# Shaping a minibinder against ACR

Let's begin with the surface that the binder covers on its target, ACR from Alphaproteobacteria. It includes an exposed strand, the loop leading into that strand, a second loop bearing proline, arginine and methionine, and nearby stretches of helix.

Here is the target: MKALLLAAFAISAPLAAQAATCAPDRVTVRGDWGQAAFTVAVADDAAERAQGLMNVPEMPRMTGMLFVYENPQAVSFWMRNTLIPLDMIFAGPDGTVRSIHERAQPLDETPIPGGTDIQYVLELNGGMAERLGIAPGDTLRHPSIGSDETPAADPCE

And here is our starting minibinder, 77 residues long: NEDDRPVIPMTLKLDLKGKGPDGEDVVIYIAYNVSDRKDGRRVLRELAALVEDFEGENLQIAEQIQEAYDRLERYLQ

Folding the sequences together gives this model.
């Protein structure tokens, strides 16, 4: 006879709370599938954004880059000088995911439109969005996401 | 025939800790929502794939993912 399991998995609350907190080097993606935190470098000026992950030969699985624009705008990305496949996650001013380009091909200079009204872009290893179930409507959480004009959909705290 | 016996909904939380190649602390947080057995089987497949990914990157982390896999598998029995 199968036992009815009533207890949630017992994970220490201090560890879970620490992993879920905001930090400058951490982005959390939350959706219907659950949530996951990635270690990120932040590109928040024109030079950093243009460089991106160019010439990076490998990146740990749960690592990425968060691109931050000062204002919402139309964005276009490419894989110039980019050596690993990437997923590109385009988010609006409140950090809600608007669109995703999966498995962008290394070295392909064909422009990838991210859409309009985009303020944040999260680049992950190619295939991670599909693996976790990241989809439009999911939210990004990071200290740089949100403003007085447009509060974050998934605020820090 | 798909097994559709009820499962009490739960969230499987992975708060994984290890050391990177330079001795730095590595902390990885993933939480999966499991609302039925179909979700449970999906999460088992995802955990298996993550074990394979992390065996090449960080064995300590991979072992913790395997432990979460084993716990979820037992929960679904």
């Amino acid at each position: 006879m199968k036992a009815l399991l009533l207890a949630a998995f017992a994970i220490s609350a201090p560890l879970a709370a620490q992993a879920a907190t905001c930090a400058p080097d951490r982005v959390t993606v939350r959706g219907d599938w659950g949530q996951a935190a990635f270690t990120v470098a932040v590109a928040d000026d024109a030079a950093e954004r243009a460089q991106g992950l160019m010439n990076v030969p490998e990146m740990p699985r749960m690592t990425g880059m968060l691109f931050v624009y000062e204002n919402p705008q139309a964005v276009s990305f490419w894989m110039r000088n980019t050596l690993i496949p990437l997923d590109m996650i385009f988010a609006g001013p409140d950090g809600t995911v608007r669109s995703i380009h999966e498995r962008a091909q290394p070295l392909d200079e064909t422009p990838i439109p991210g859409g309009t009204d985009i303020q944040y872009v999260l680049e992950l290893n190619g295939g991670m969005a599909e693996r976790l179930g990241i989809a439009p409507g999911d939210t990004l959480r990071h200290p740089s996401i949100g403003s007085d004009e447009t509060p974050a959909a998934d605020p820090c705290e | 025939n798909e097994d559709d016996r009820p499962v009490i909904p739960m969230t499987l939380k992975l708060d994984l800790k290890g050391k990177g190649p330079d001795g730095e602390d590595v902390v990885i947080y993933i939480a999966y929502n499991v609302s039925d057995r179909k979700d449970g089987r999906r999460v088992l497949r995802e955990l298996a794939a993550l074990v394979e990914d992390f065996e090449g990157e960080n064995l300590q982390i991979a072992e913790q993912i395997q432990e979460a896999y084993d716990r979820l598998e037992r929960y679904l029995q």

The binder lays its second strand alongside the target's, with backbone hydrogen bonds to target Trp33, Gln35 and Ala37. Its first helix covers target Pro60, Arg61 and Met62 and reaches across to Arg131.

Every structure and outcome we discuss comes from computation, not from experiment. Each mutant is built on the best design so far, which I call the reference, and is compared with it.

## 1. Tyr75Phe

With Tyr75Phe in place, predicted binding is about the same as for the reference. Position 75 lies in the binder's second helix, and neither tyrosine nor phenylalanine makes lasting contact with the target from there. That is probably why removing the hydroxyl matters so little. We keep the starting design.

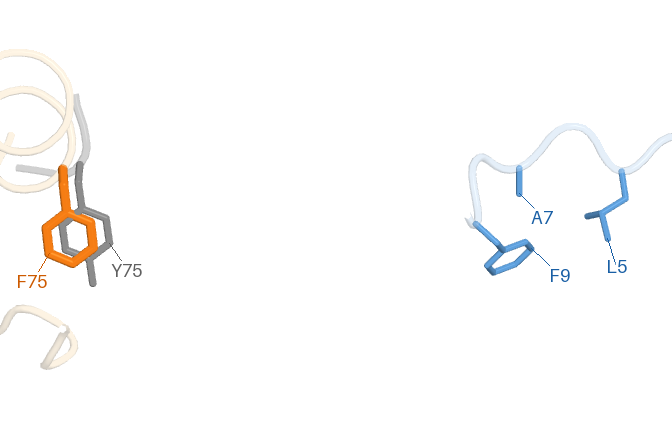
Binder Tyr75Phe is shown with the old side chain in gray, the new one in orange, and target Leu5, Ala7 and Phe9 in blue. Each close-up shows one of several predicted models, with close polar atoms joined by dashes; the text counts only contacts that most of the models share.

## 2. Tyr32Phe + Ala49Gly

The binder with Tyr32Phe + Ala49Gly is expected to bind more avidly than the reference. On the binder's strand, Tyr32 only grazes target Trp33 and Leu132, whereas Phe32 settles against Leu132. In the binder's first helix, position 49 just brushes target Arg131 before and after. The binder also shifts, and its Tyr29 gains contact with target Gln18.

A less polar ring plausibly suits the leucine, but the substitutions arrive together, so we cannot divide the credit. Both go into the new reference.

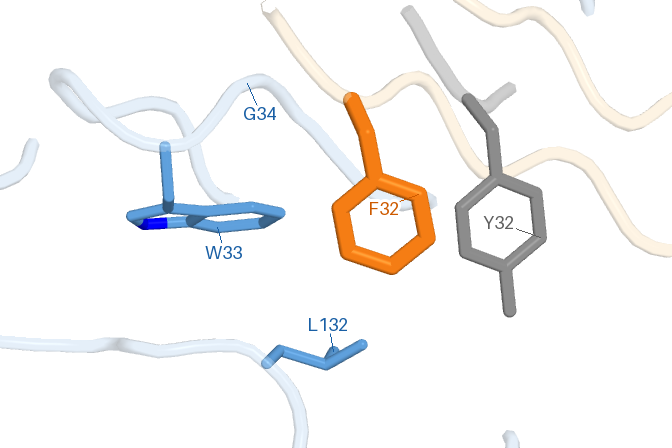
Binder Tyr32Phe is shown with target Trp33, Gly34 and Leu132.

## 3. Gly49Trp

The binder bearing Gly49Trp is predicted to stick to the target less well than the reference. Tryptophan does lie against target Arg131, which glycine hardly reaches. However, binder Leu50 loses its own contact with that arginine, and binder Tyr29 loses target Gln18. The bulky ring seems to gain its contact at the expense of others, so Gly49 stays.

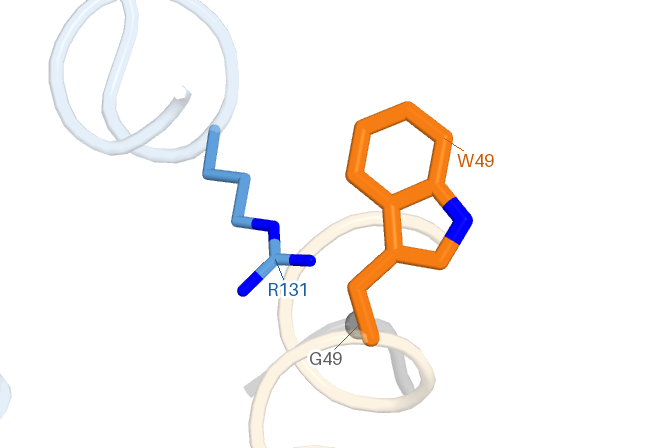
Binder Gly49Trp is shown with target Arg131.

## 4. Glu57Met

Introducing Glu57Met is predicted to lower binding sharply. In the reference, this glutamate in the binder's first helix rests against target Pro60 and Arg61 and hydrogen-bonds to the Arg61 backbone. With methionine, the binder cannot be placed reliably, so we have no new contacts to inspect. Methionine has similar reach but no carboxylate, which suggests that the polar tip matters. We retain Glu57.

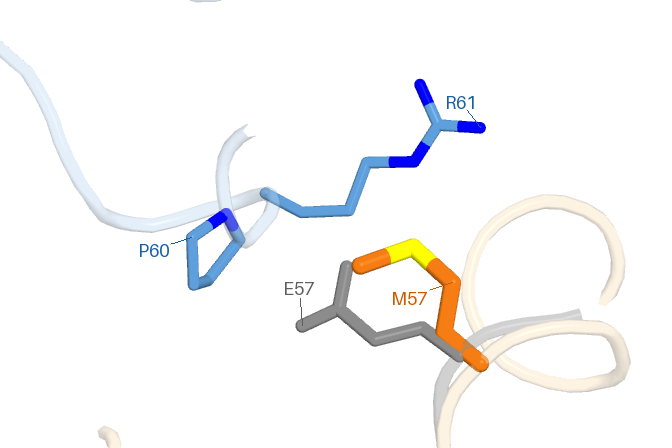
Binder Glu57Met is laid onto the reference pose, with target Pro60 and Arg61.

## 5. Glu57Val

With Glu57Val in place, computed binding is far weaker than for the reference. Again no dependable arrangement emerges. Valine is short, branched and a modest helix former. What it shares with methionine is a nonpolar side chain, so the simplest reading is that both miss glutamate's hydrogen bond to the target loop, and perhaps its charge. The reference stands.

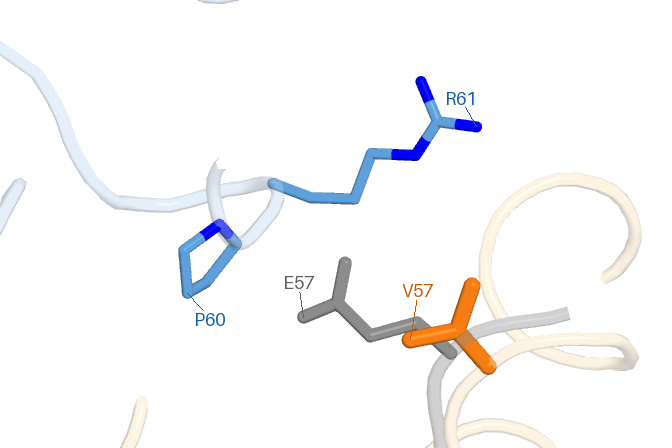
Binder Glu57Val is laid onto the reference pose, with target Pro60 and Arg61.

## 6. Phe32Asn + Asn33Asp

The binder with Phe32Asn + Asn33Asp is expected to bind far less avidly than the reference. Before the change, binder Phe32 leans on target Leu132, while binder Asn33 lies against target Trp33 and hydrogen-bonds to the backbone of target Asp32. Afterwards, the binder's position is uncertain.

We have removed a hydrophobic ring and put a negative charge near an aspartate. Either could be costly, and neither is carried forward.

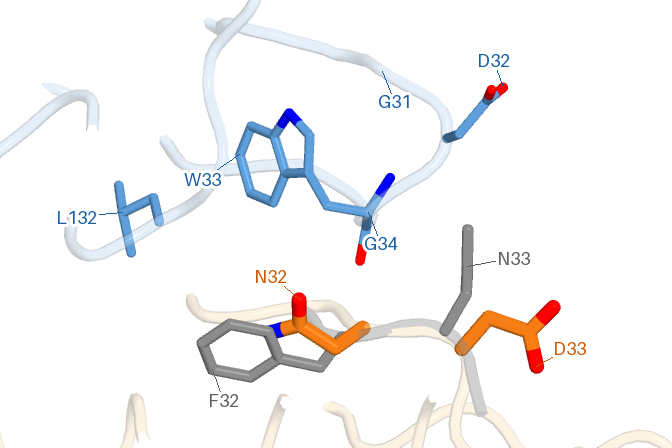
Binder Phe32Asn + Asn33Asp is laid onto the reference pose, with target Gly31 through Gly34 and Leu132.

## 7. Gly49Pro

The binder bearing Gly49Pro is predicted to hold on much more poorly than the reference. Glycine has only a glancing contact with target Arg131 to lose, yet the mutant has no convincing placement. Proline lacks the amide hydrogen that a helix needs, so it probably distorts the helix carrying binder Leu50, Asp53, Phe54 and Glu57. We stay with glycine.

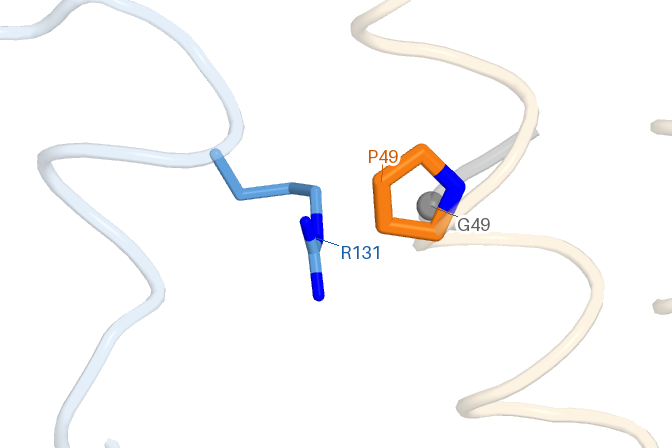
Binder Gly49Pro is laid onto the reference pose, with target Arg131.

## 8. Tyr29Phe

Introducing Tyr29Phe raises predicted binding. This residue in the binder's strand keeps its backbone hydrogen bond with target Ala37, but its ring trades target Gln18 and Ala19 for Gln35. Next door, binder Ile30 gains contact with target Leu132.

Losing the hydroxyl may let the strand settle more snugly against the target. Phe29 joins Phe32 and Gly49 in the new reference.

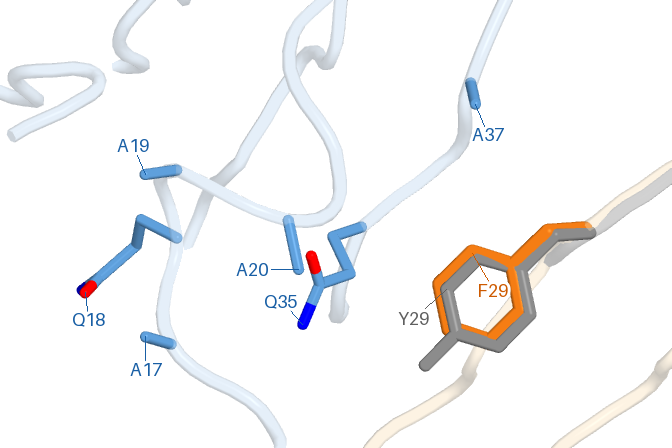
Binder Tyr29Phe is shown with target Ala17 through Ala20, Gln35 and Ala37.

## 9. Phe29Tyr + Asn33Glu

With Phe29Tyr + Asn33Glu in place, modelled binding is far weaker than for the reference. Binder Phe29 had rested on target Gln35, and binder Asn33 had engaged target Asp32 and Trp33, but now there is no trustworthy complex.

Restoring Tyr29 alone would return us to mutant 2, which does dock, so suspicion falls on Glu33. It may be too long for the loop, or be repelled by target Asp32. We keep neither substitution.

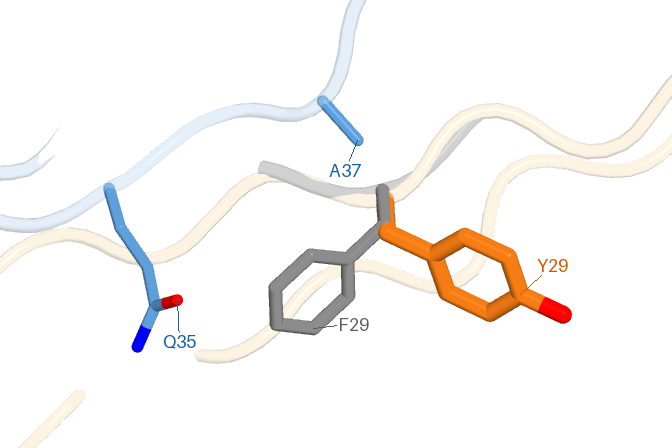
Binder Phe29Tyr is laid onto the reference pose, with target Gln35 and Ala37.

## 10. Ala31Thr

The binder with Ala31Thr is expected to bind much less avidly than the reference. The backbone hydrogen bond from this strand position to target Gln35 survives, but binder Phe29 loses its contact with that glutamine. Threonine's branch may crowd the paired strands, although so small a change in contacts hardly explains so large a drop. Ala31 remains.

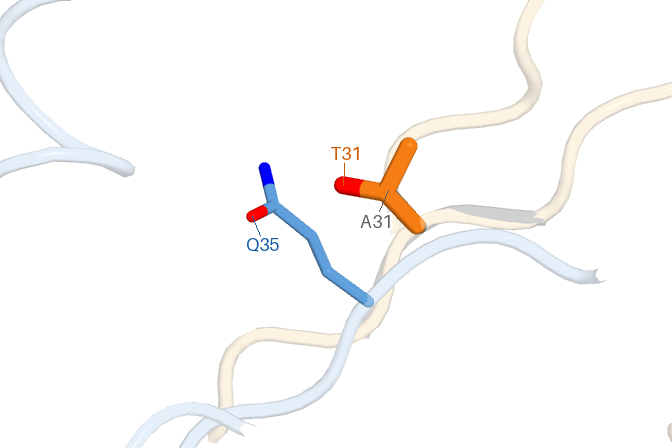
Binder Ala31Thr is shown with target Gln35, the old binder laid onto the new pose.

## 11. Asn33Thr

The binder bearing Asn33Thr is predicted to stick far worse than the reference. Threonine preserves the backbone pairing with target Trp33, but it no longer nestles against that residue or hydrogen-bonds to the backbone of target Asp32.

Threonine is neutral, so charge cannot be the whole story at position 33. Asparagine's particular reach and its ability to donate a hydrogen bond appear to fit this loop, and we retain it.

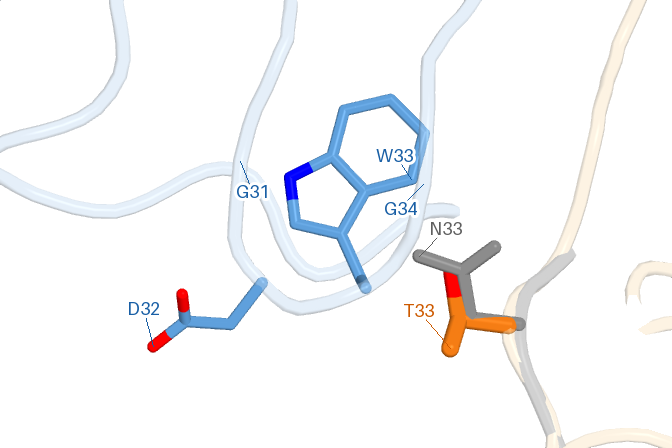
Binder Asn33Thr is shown with target Gly31, Asp32, Trp33 and Gly34.

## 12. Ile30Trp + Glu46Trp

Introducing Ile30Trp + Glu46Trp greatly lowers computed binding. On the binder's strand, Trp30 keeps isoleucine's contacts with target Ala36 and Met62 but loses Leu132. On its helix, Trp46 touches target Arg131, as glutamate did, and adds Leu132. The binder moves, and its Leu50 parts from target Arg131.

The large rings may overfill the interface, though we cannot say which does more harm. The reference is unchanged.

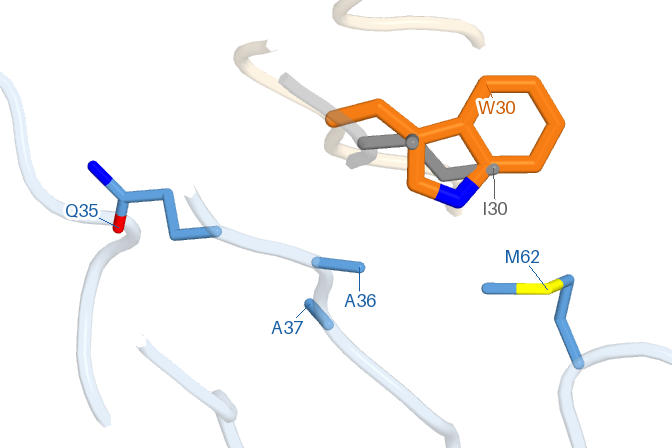
Binder Ile30Trp is shown with target Gln35, Ala36, Ala37 and Met62, the old binder laid onto the new pose.

## 13. Asp53Trp

With Asp53Trp in place, predicted binding is weaker than for the reference. From the binder's first helix, Asp53 forms salt bridges with target Arg61 and Arg131. Tryptophan gives these up and spreads over target Arg61, Asn125, Met128 and Arg131. New hydrogen bonds also link the binder's backbone at position 53 to Arg61, and at position 49 to Arg131.

The broader contact apparently fails to repay the loss of a negative charge between two arginines. Asp53 stays.

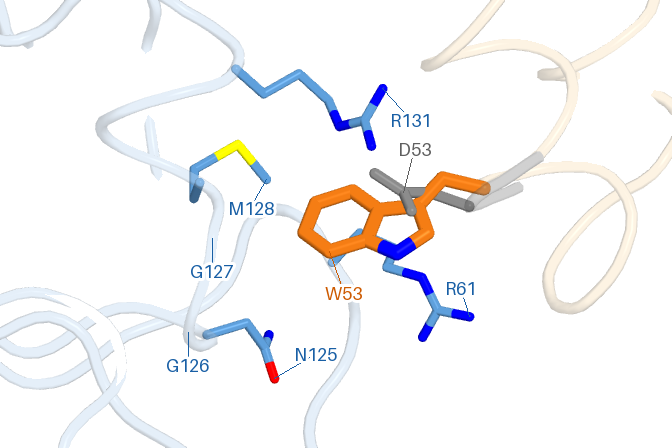
Binder Asp53Trp is shown with target Arg61, Asn125 through Met128, and Arg131.

## 14. Phe32Asp

The binder with Phe32Asp is expected to bind far less avidly than the reference. The ring that rested on target Leu132 is gone, and no reliable placement remains. Burying a carboxylate beside a leucine would be expensive. Since tyrosine and phenylalanine both allow docking, while the aspartate and asparagine mutants leave it uncertain, this site probably prefers a large hydrophobic group. We keep Phe32.

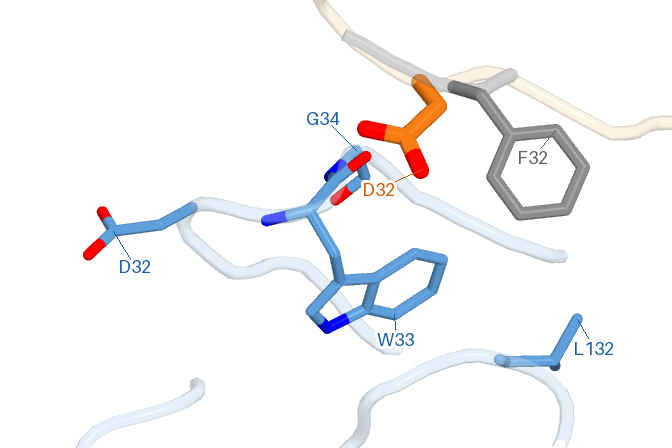
Binder Phe32Asp is laid onto the reference pose, with target Asp32, Trp33, Gly34 and Leu132.

## 15. Phe29Val

The binder bearing Phe29Val is predicted to stick less well than the reference. The backbone hydrogen bond with target Ala37 holds, but the binder shifts, and valine meets target Ala19 where phenylalanine met Gln35. Valine generally suits strands, so the likelier cost is the loss of the ring's reach and surface. Phe29 remains.

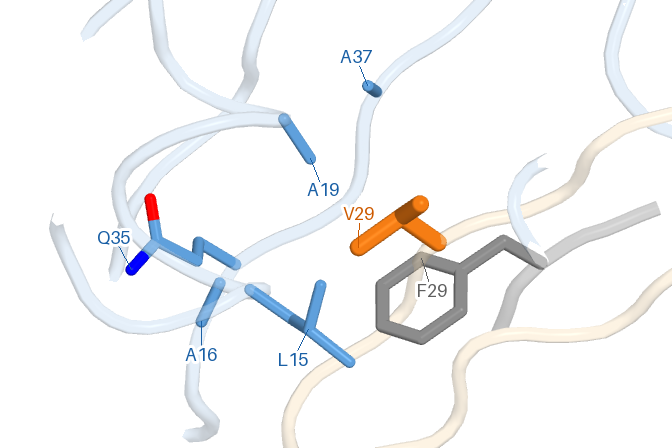
Binder Phe29Val is shown with target Leu15, Ala16, Ala19, Gln35 and Ala37.

## 16. Glu46Ser

Introducing Glu46Ser raises predicted binding by a wide margin. Glutamate, in the binder's first helix, lies against target Arg131 without forming a salt bridge. Serine instead hydrogen-bonds to that arginine's backbone, and binder Leu50 gains contact with target Leu132. A short polar side chain may let the helix sit closer. This mutant becomes the reference.

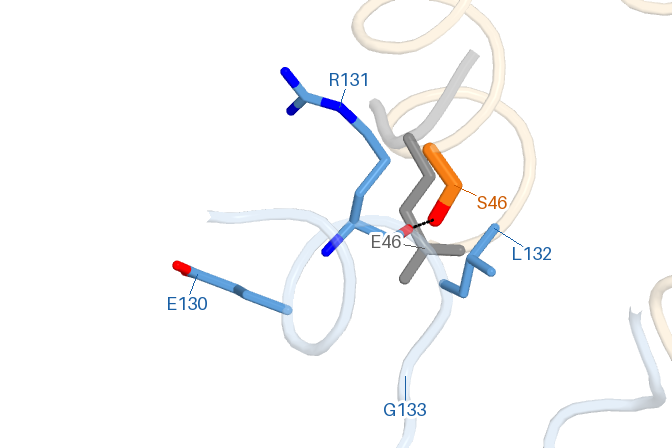
Binder Glu46Ser is shown with target Glu130, Arg131, Leu132 and Gly133.

## What this target wants

The best design overall carries Tyr29Phe + Tyr32Phe + Glu46Ser + Ala49Gly. Its interface is confidently modelled, and its predicted binding is far stronger than that of the starting design.

Here is its sequence: NEDDRPVIPMTLKLDLKGKGPDGEDVVIFIAFNVSDRKDGRRVLRSLAGLVEDFEGENLQIAEQIQEAYDRLERYLQ

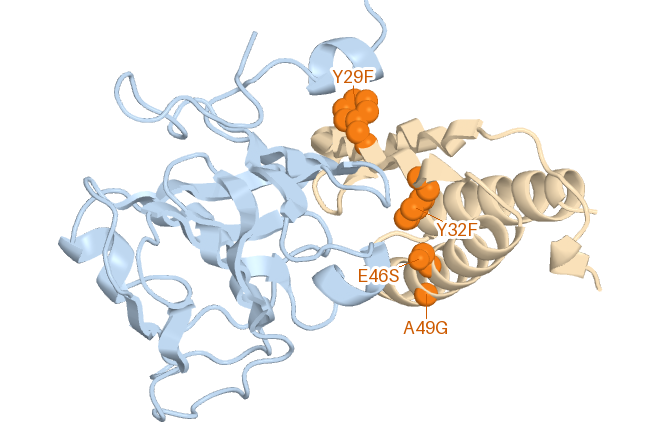
The whole final complex is shown with the target in pale blue, the binder in pale orange, and side chains that differ from the start as orange spheres.

The predictions favor a binder strand that pairs with the target's backbone and covers its hydrophobic patches. In the final design, binder Phe29 meets target Leu15 and Ala19, binder Ile28 and Ile30 cover target Met62, and binder Ile30 and Phe32 share target Leu132. A small alanine is preferred at binder position 31, and asparagine at 33, where it reaches the backbone of target Asp32.

Along the binder's helix, they favor a short hydrogen-bonding residue at 46 and little bulk at 49, with Leu50 and Phe54 supplying hydrophobic contact. They also favor acidic side chains at 53, between target Arg61 and Arg131, and at 57, against the Arg61 backbone.

What they advise against is proline in that helix, charge at binder positions 32 and 33, and giving up a well-placed carboxylate or crowding the interface for the sake of a larger hydrophobic side chain.